Student: The target is a pyrin domain-containing protein from Percomorphaceae: MSSDPEEILLGILEDLGHEDFDNFQWYLWHDRVLEGFKSIPKSKLEGLDRKNTVDEMIQAYSIHTLKVTKMVLEKMKMMGLWEKHEKKIPKPEGKSWKHENLMMF

The starting binder is this nanobody: QVQLVESGGGLVQPGGSLRLSCAASGFTIGFYHMYWVRQAPGKGPEWLSHMYALVDATKYTDSVKGRFTISRDNAKNTLYLQMNSLKPDDTAVYYCVATRWRQRDRLYWGQGTQVTVSS

Computed backbone of the complex, before any changes:
Amino acid sequence: MSSDPEEILLGILEDLGHEDFDNFQWYLWHDRVLEGFKSIPKSKLEGLDRKNTVDEMIQAYSIHTLKVTKMVLEKMKMMGLWEKHEKKIPKPEGKSWKHENLMMF
Amino acid sequence: QVQLVESGGGLVQPGGSLRLSCAASGFTIGFYHMYWVRQAPGKGPEWLSHMYALVDATKYTDSVKGRFTISRDNAKNTLYLQMNSLKPDDTAVYYCVATRWRQRDRLYWGQGTQVTVSS
Repeated sequence: MSSDPEEILLGILEDLGHEDFDNFQWYLWHDRVLEGFKSIPKSKLEGLDRKNTVDEMIQAYSIHTLKVTKMVLEKMKMMGLWEKHEKKIPKPEGKSWKHENLMMF
Repeated sequence: QVQLVESGGGLVQPGGSLRLSCAASGFTIGFYHMYWVRQAPGKGPEWLSHMYALVDATKYTDSVKGRFTISRDNAKNTLYLQMNSLKPDDTAVYYCVATRWRQRDRLYWGQGTQVTVSS
């Protein structure tokens, strides 16, 4: 069953313990750690809870937000967490065409 | 200020095609869940298609699957609805609707554009 991408990201961050969440934010604010993406300044992330961290990532990365999430989890050696949530990501039209749950509108 | 402006409606013969546009201003279209909704005279609104925020995933109601295609151009901040194989039953006012993840009780509606499918 597909979920909203924002909820999927929040779920990932909520599955991180305190130390791992701090490390996740650390990767977001360090330059050159995320190839092809600029860092989010430490001042915008330090002390931020998981929901507000999702908002900052959406602002910074837009349609690449989940790609950046995957990159950070890969660097943290936590790809199992990514794989747990990845199947919930809504698929492009050609792959998910026959879904019946449009009445969620 | 958030604004959605639909265009591209008109009179078309059955079997014809139209492409509707929804130009967004005051927000970045890729951050929002975007929808096309239509309302025919004397009927309630019908939610036709959904373009997910953040990803390229889409959904359609059964009545338009295979005939209509929703798409998004992030560079132009514009949502589209390509409408093919139009039928008289498709006659309606078509609206573009936007909502944001943490403010889902607030919907932003355009003014609508009339589509009339008639011989």

Tutor: The complexes are computer models, so structures and binding outcomes alike are predicted, not measured.

Student: Numbering each chain sequentially, the first mutant has Y52L and D56E in the binder's CDR2 loop. Tyr52 rests on target Pro90, while Asp56 grazes Pro92 and Glu93. What are these changes likely to do to binding?

Tutor: Likely diminish it greatly. No reliable pose emerges, but leucine may cover the proline less well than a flat aromatic ring does.

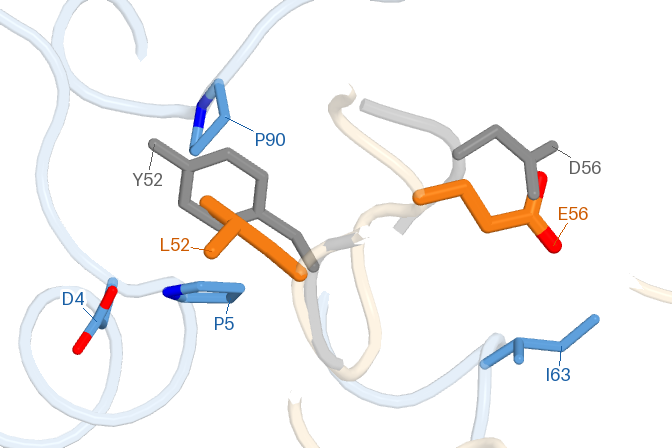
Y52L and D56E overlaid on the earlier pose, with old side chains gray, new ones orange, and target Asp4, Pro5, Ile63 and Pro90 blue. Dashes in these pictures mark polar contacts in a single prediction; the description keeps to bonds found in a majority of the models.

Student: In CDR1, Phe31 lies against target Ile58, Gln59 and Ser62; binder Leu54 meets target Pro5, Glu6 and Ile58. What would you anticipate from F31Y with L54F?

Tutor: A decline in predicted binding. The placement is uncertain, though both side chains grow and might crowd target Ile58.

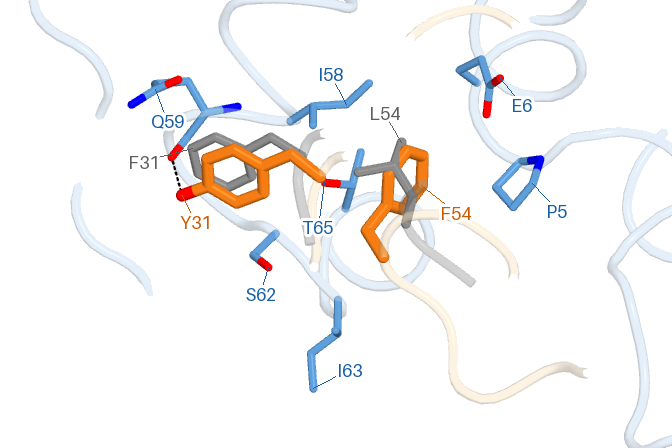
L54F and F31Y near target Pro5, Glu6, Ile58, Gln59 and Ser62.

Student: In CDR3, Arg102 touches target Lys51, hydrogen-bonds to Asn52 and forms a salt bridge with Asp55; Arg104 pairs with target Asp4. Would R102G and R104Q, alongside F31Y, be worth keeping?

Tutor: No, predicted binding falls sharply, with no dependable pose. Removing positive charges that face acidic residues probably contributes.

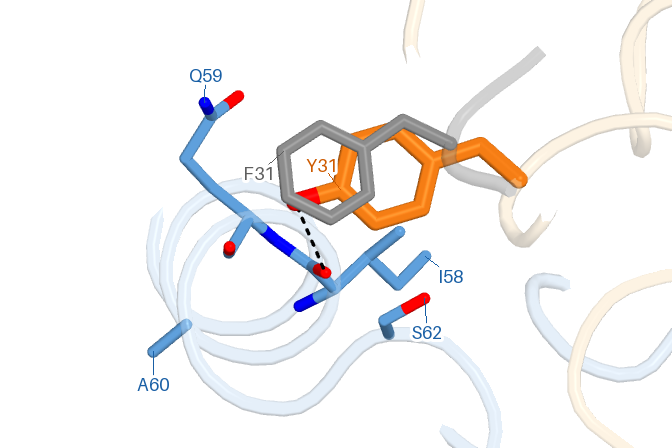
F31Y beside target Ile58, Gln59 and Ser62.

Student: Binder Ala57 sits against target Pro90 and Lys91. Does A57G with L54F make the association less stable?

Tutor: Yes, it is predicted to be much less stable. The new contacts are unclear, but glycine removes a packing methyl group and may loosen CDR2.

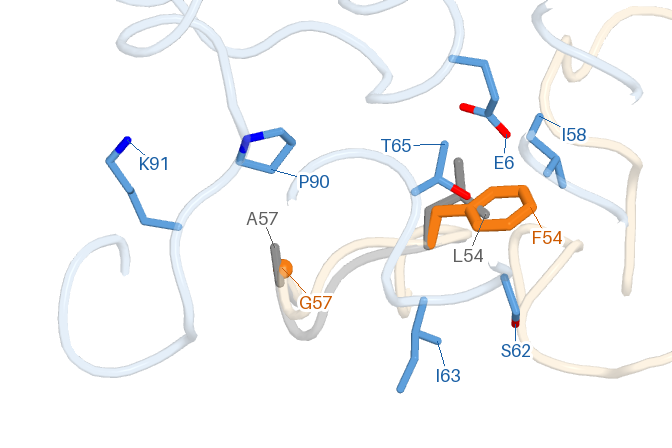
L54F and A57G on the earlier pose, near target Glu6, Ile58, Pro90 and Lys91.

Student: Binder Tyr35 contacts target Phe105, and Thr58 skims target Lys91 and Glu93. How does Y35R with T58S compare in affinity with the best design so far?

Tutor: It matches closely in the predictions, so the starting design stays. Arg35 has no lasting contact, Ser58 brushes target Glu93, and binder Val55 gains contact with Pro90. The Tyr35 contact seems dispensable.

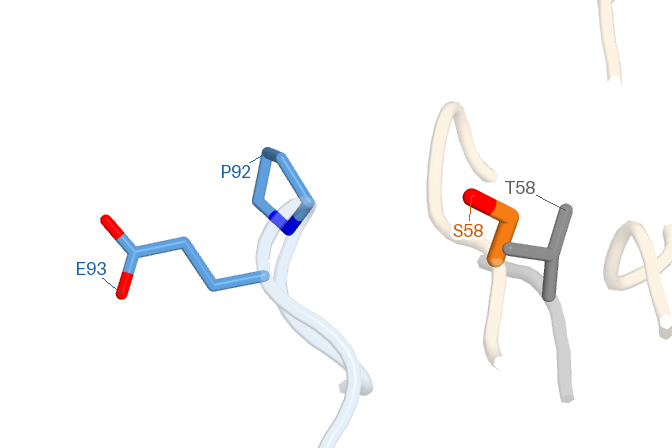
T58S beside target Pro92 and Glu93.

Student: What is T58N, at that lightly touching position, likely to do when paired with L54F?

Tutor: Likely diminish binding, and the pose is unresolved. Every mutant with Phe54 has lost ground, suggesting a poor fit near target Pro5 and Ile58, although none isolates it.

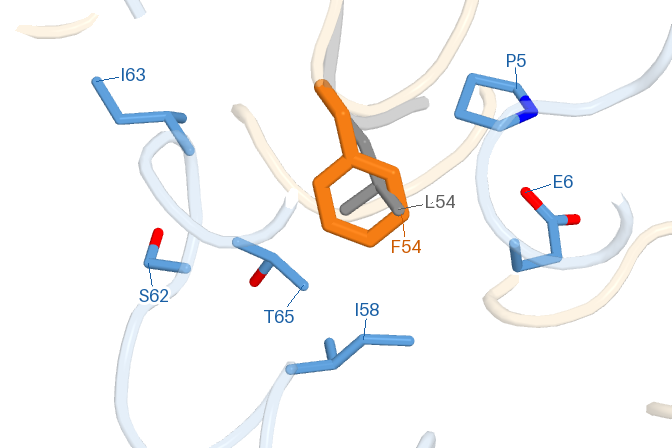
L54F among target Pro5, Glu6, Ile58 and Thr65.

Student: In CDR3, Trp101 covers target Glu6, Glu7, Leu10 and Val54, hydrogen-bonding to Glu7. Binder Ala53 just reaches Pro5 and Glu6. What would you expect from A53Y, W101R and R102E?

Tutor: A steep predicted decline, without a convincing pose. Plausibly, the hydrophobic patch loses its cover while Glu102 repels target Asp55, the former salt-bridge partner.

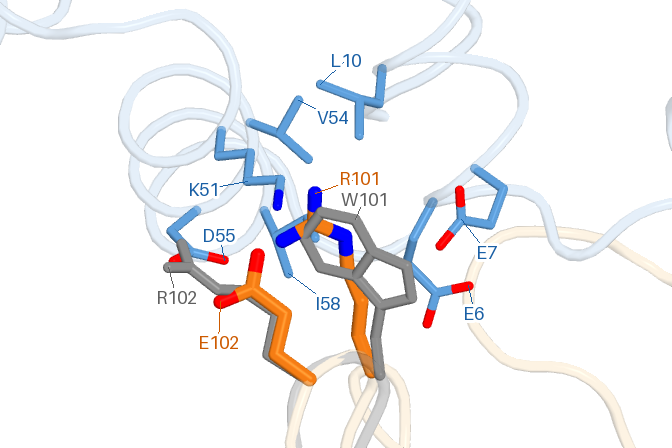
W101R and R102E on the earlier pose, near target Leu10, Lys51, Val54 and Asp55.

Student: Would W101F, which leaves a ring at that patch, be worth adopting with T58A?

Tutor: No, computed binding is far weaker. No clear arrangement emerges, but phenylalanine is smaller than tryptophan and lacks its hydrogen-bond donor, so aromatic character alone may be insufficient.

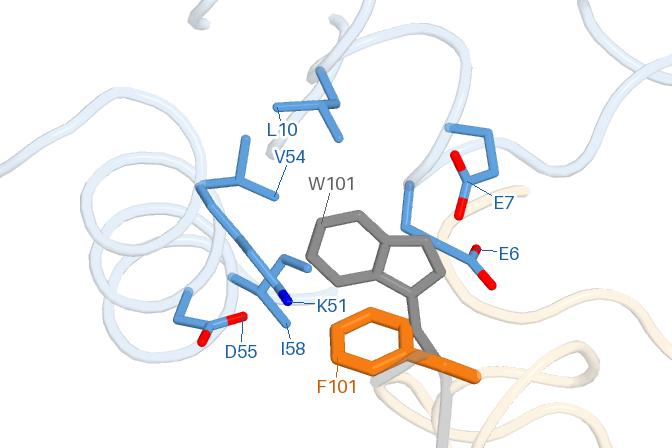
W101F among target Glu6, Glu7, Leu10 and Val54.

Student: Binder Lys59 grazes target Leu102 and Met104. Does K59Y, with R102T and R104N at the salt-bridging arginines, destabilize the association?

Tutor: Yes, severely in the model, leaving no trustworthy pose. Short, neutral side chains presumably cannot replace the charge pairing with target Asp55 and Asp4.

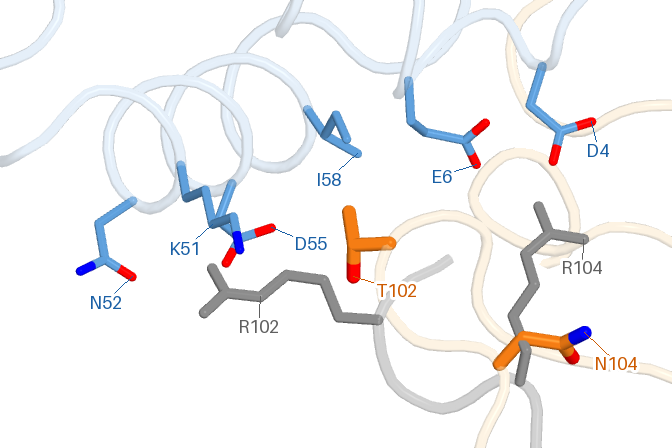
R102T and R104N on the earlier pose, near target Asp4, Asn52 and Asp55.

Student: T58K, K59Q and W101Y alter two glancing CDR2 contacts and the ring over target Leu10. How does this mutant compare with the best design so far?

Tutor: Its predicted affinity falls short. The contacts are uncertain; tyrosine can donate a hydrogen bond but may not reproduce tryptophan's shape.

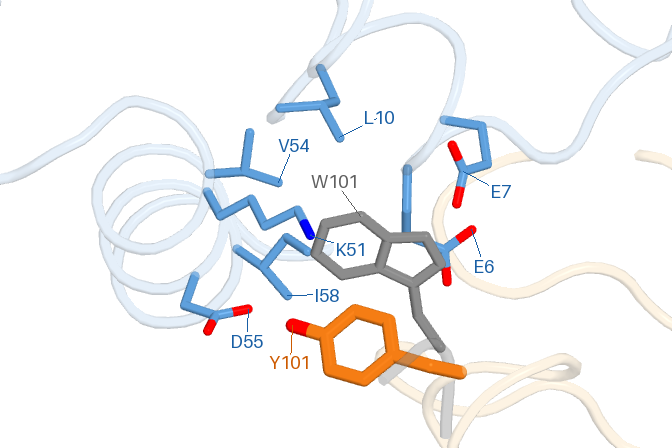
W101Y on the earlier pose, near target Glu7, Leu10, Val54 and Asp55.

Student: Binder Phe31, Tyr52 and Val55 touch target Ile58, Pro90 and Pro5, respectively. What are F31L, Y52W and V55Y likely to do?

Tutor: Likely weaken binding a great deal. No pose is reliable, but two enlarged CDR2 side chains may not fit beside the prolines.

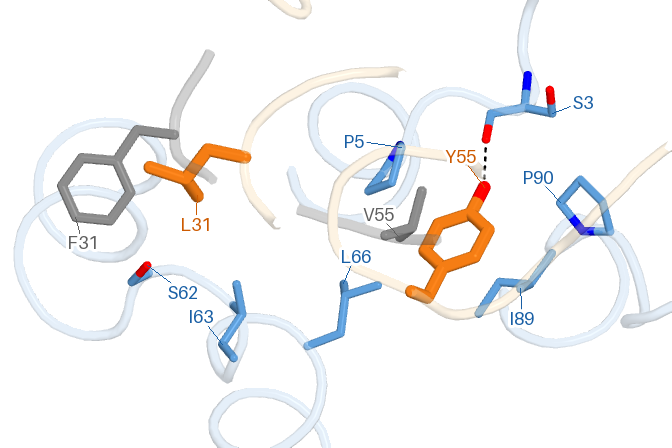
V55Y and F31L near target Pro5, Ser62, Ile63 and Pro90.

Student: Suppose D56Y replaces the aspartate skimming target Pro92, and W101K the tryptophan over Leu10 and Val54. What do you anticipate?

Tutor: A large drop in predicted binding, with no settled pose. Lysine might complement the nearby glutamates, but the broad ring seems to matter more than positive charge here.

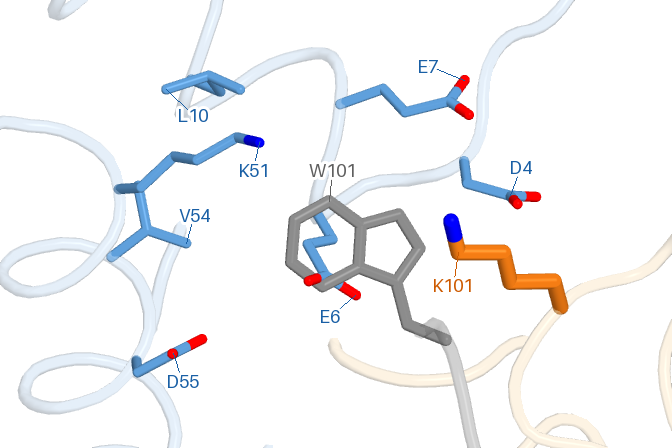
W101K among target Glu6, Glu7, Leu10 and Val54.

Student: Would R102H and R104K, at the arginines paired with target Asp55 and Asp4, be worth keeping?

Tutor: No, modelled binding declines. His102 touches target Lys51 and hydrogen-bonds to Asp55, while Lys104 forms a salt bridge with Glu7. Binder Trp101 leaves Glu7, meeting Lys51 and hydrogen-bonding to Asp55. Mostly neutral histidine and shorter lysine probably imitate the arginines only partly.

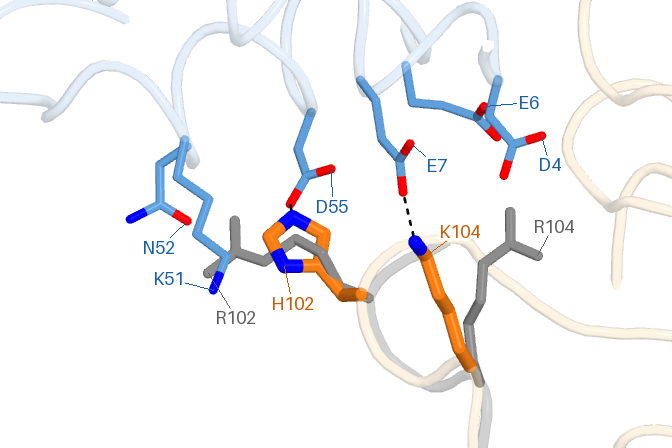
R102H and R104K near target Asp4, Glu7, Lys51 and Asp55.

Student: Do Y52I and A53T, replacing the ring on target Pro90 and the alanine near Pro5, make the complex less stable?

Tutor: Yes, far less stable by prediction, and its geometry is uncertain. Losing the ring, or branching so close to the backbone, could spoil the fit.

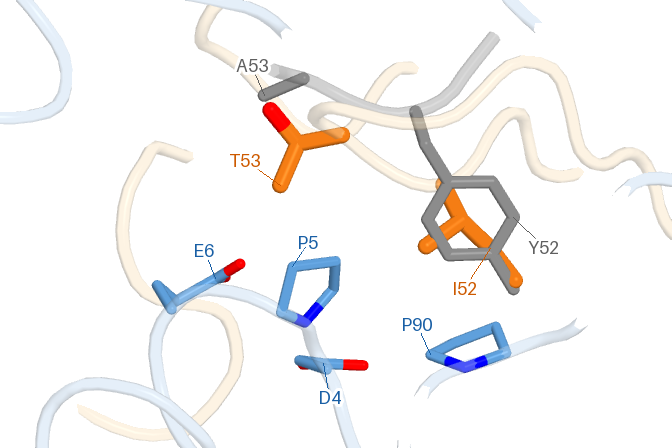
Y52I and A53T beside target Pro5, Glu6 and Pro90.

Student: Binder Thr58 hardly reaches target Lys91 and Glu93, and Gln103 has no steady partner. How does T58Y with Q103D compare with the best design so far?

Tutor: It outperforms it in predicted affinity, so both changes carry forward. Tyr58 lies against target Pro92, while Asp103 makes no lasting target contact. Binder Arg100 gains a salt bridge with target Asp55, Trp101 trades Glu7 for contact with Lys51 and a hydrogen bond to Asp55, and Arg102 loses its packing against Asp55. The ring on proline, a rearranged CDR3, or both could account for the gain.

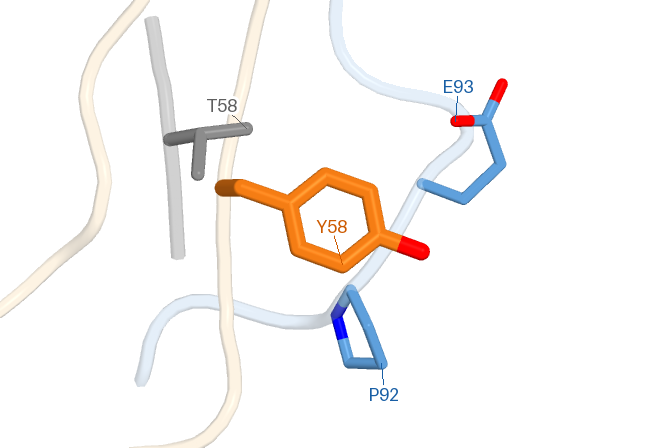
T58Y beside target Pro92 and Glu93.

Student: Now binder Tyr58 meets target Pro92, Phe31 still meets Ile58, and Trp101 spans Glu6, Leu10, Lys51, Val54, Asp55 and Ile58. What are F31Y, Y58A and W101F likely to do?

Tutor: Likely reduce binding substantially. There is no firm pose, but alanine probably gives up the proline contact, and phenylalanine cannot supply the hydrogen bond to Asp55.

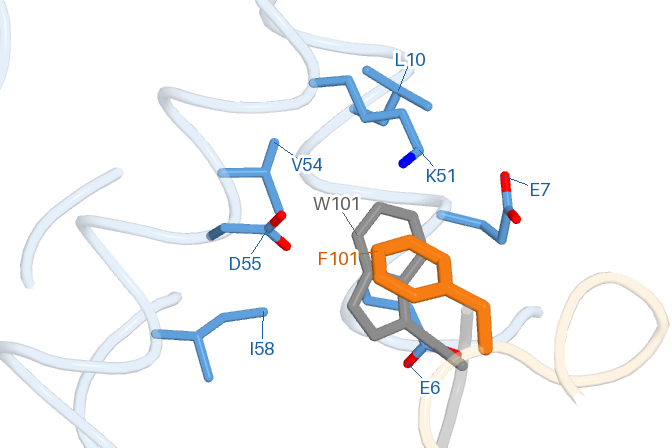
W101F among target Leu10, Lys51, Val54 and Asp55.

Student: Binder Thr28 has no regular contact, Phe31 touches target Ile58, Gln59 and Ser62, and Asp56 brushes Pro92. What would you anticipate from T28N, F31I and D56E?

Tutor: An improvement in predicted binding, and all three carry forward. Asn28 hydrogen-bonds to target Ser62, Ile31 retains Ile58 and Ser62, and Glu56 only grazes Pro92. Binder Trp101 and Arg102 regain packing against Glu7 and Asp55, respectively. The added hydrogen bond and more compact hydrophobic side chain may suit this surface, though their effects aren't separated.

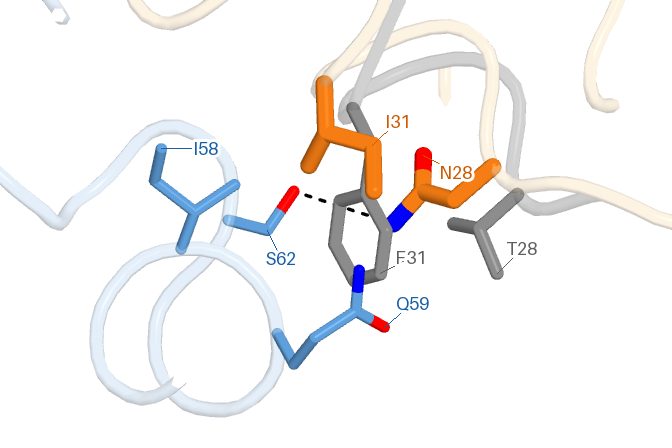
F31I and T28N beside target Ile58, Gln59 and Ser62.

Student: Binder Ala53 lightly touches target Pro5 and Glu6, and Ala57 nestles against Pro90 and Lys91. Would A53L with A57E be worth adopting?

Tutor: No, expected binding drops heavily. The binder shifts, with Leu53 against target Glu6 and Glu57 against Pro92. Binder Asn28 and Ile31 exchange Ser62 for Gln59, Leu54 reaches Thr65, and His33 loses Asp4. The alanines may allow a close approach that larger residues prevent.

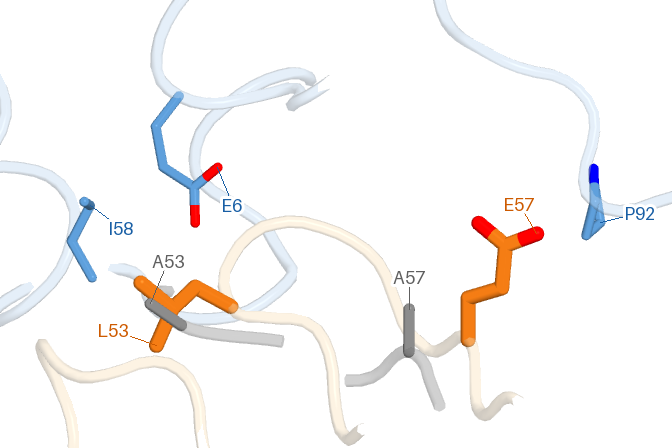
A57E and A53L near target Glu6, Ile58 and Pro92, with the old binder overlaid on the new pose.

Student: Binder Tyr52 rests on target Pro90, Leu54 meets Pro5, Glu6 and Ile58, and Arg104 now bridges Asp4 and Glu6. How does a mutant with Y52P, L54I and R104L compare with the best design so far?

Tutor: It falls far short in predicted affinity. Pro52 contacts target Pro5 instead, Ile54 meets Pro5, Ile58, Ser62 and Thr65, and Leu104 finds no steady partner. Losing the salt bridges and the ring on Pro90 probably outweighs the new packing.

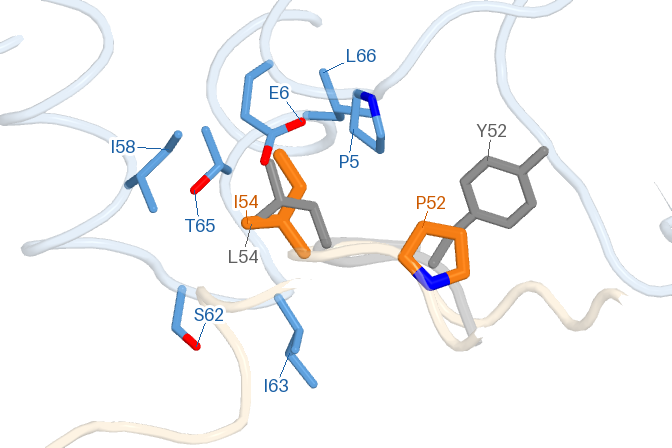
L54I and Y52P near target Pro5, Ile58, Ser62 and Thr65.

Student: Which design is best overall?

Tutor: The one carrying T28N, F31I, D56E, T58Y and Q103D, predicted to bind far better than the start: QVQLVESGGGLVQPGGSLRLSCAASGFNIGIYHMYWVRQAPGKGPEWLSHMYALVEAYKYTDSVKGRFTISRDNAKNTLYLQMNSLKPDDTAVYYCVATRWRDRDRLYWGQGTQVTVSS

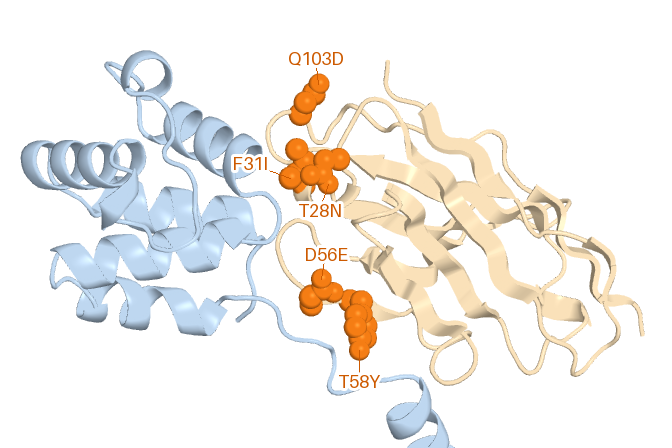
The final complex, with the target pale blue, the binder pale orange, and side chains that differ from the start as orange spheres.

Student: What does this target want from a binder?

Tutor: In CDR3, the predictions favor Trp101 over target Leu10 and Val54, with arginines facing the surrounding acids: Arg100 and Arg102 at Asp55, and Arg104 at Asp4 and Glu6. In CDR2, they favor Tyr52 and Tyr58 against target Pro90 and Pro92, modest aliphatic residues at 54 and 55 against Pro5, and alanines at 53 and 57. In CDR1, the favored design places hydrophobic Ile31 on target Ile58, with Asn28 and His33 hydrogen-bonding to Ser62 and Glu6.

They disfavor replacing Trp101, Tyr52, Arg102 or Arg104, and adding bulk at binder positions 53, 54, 55 or 57. Since every mutant combines changes, each preference for a single position remains an inference.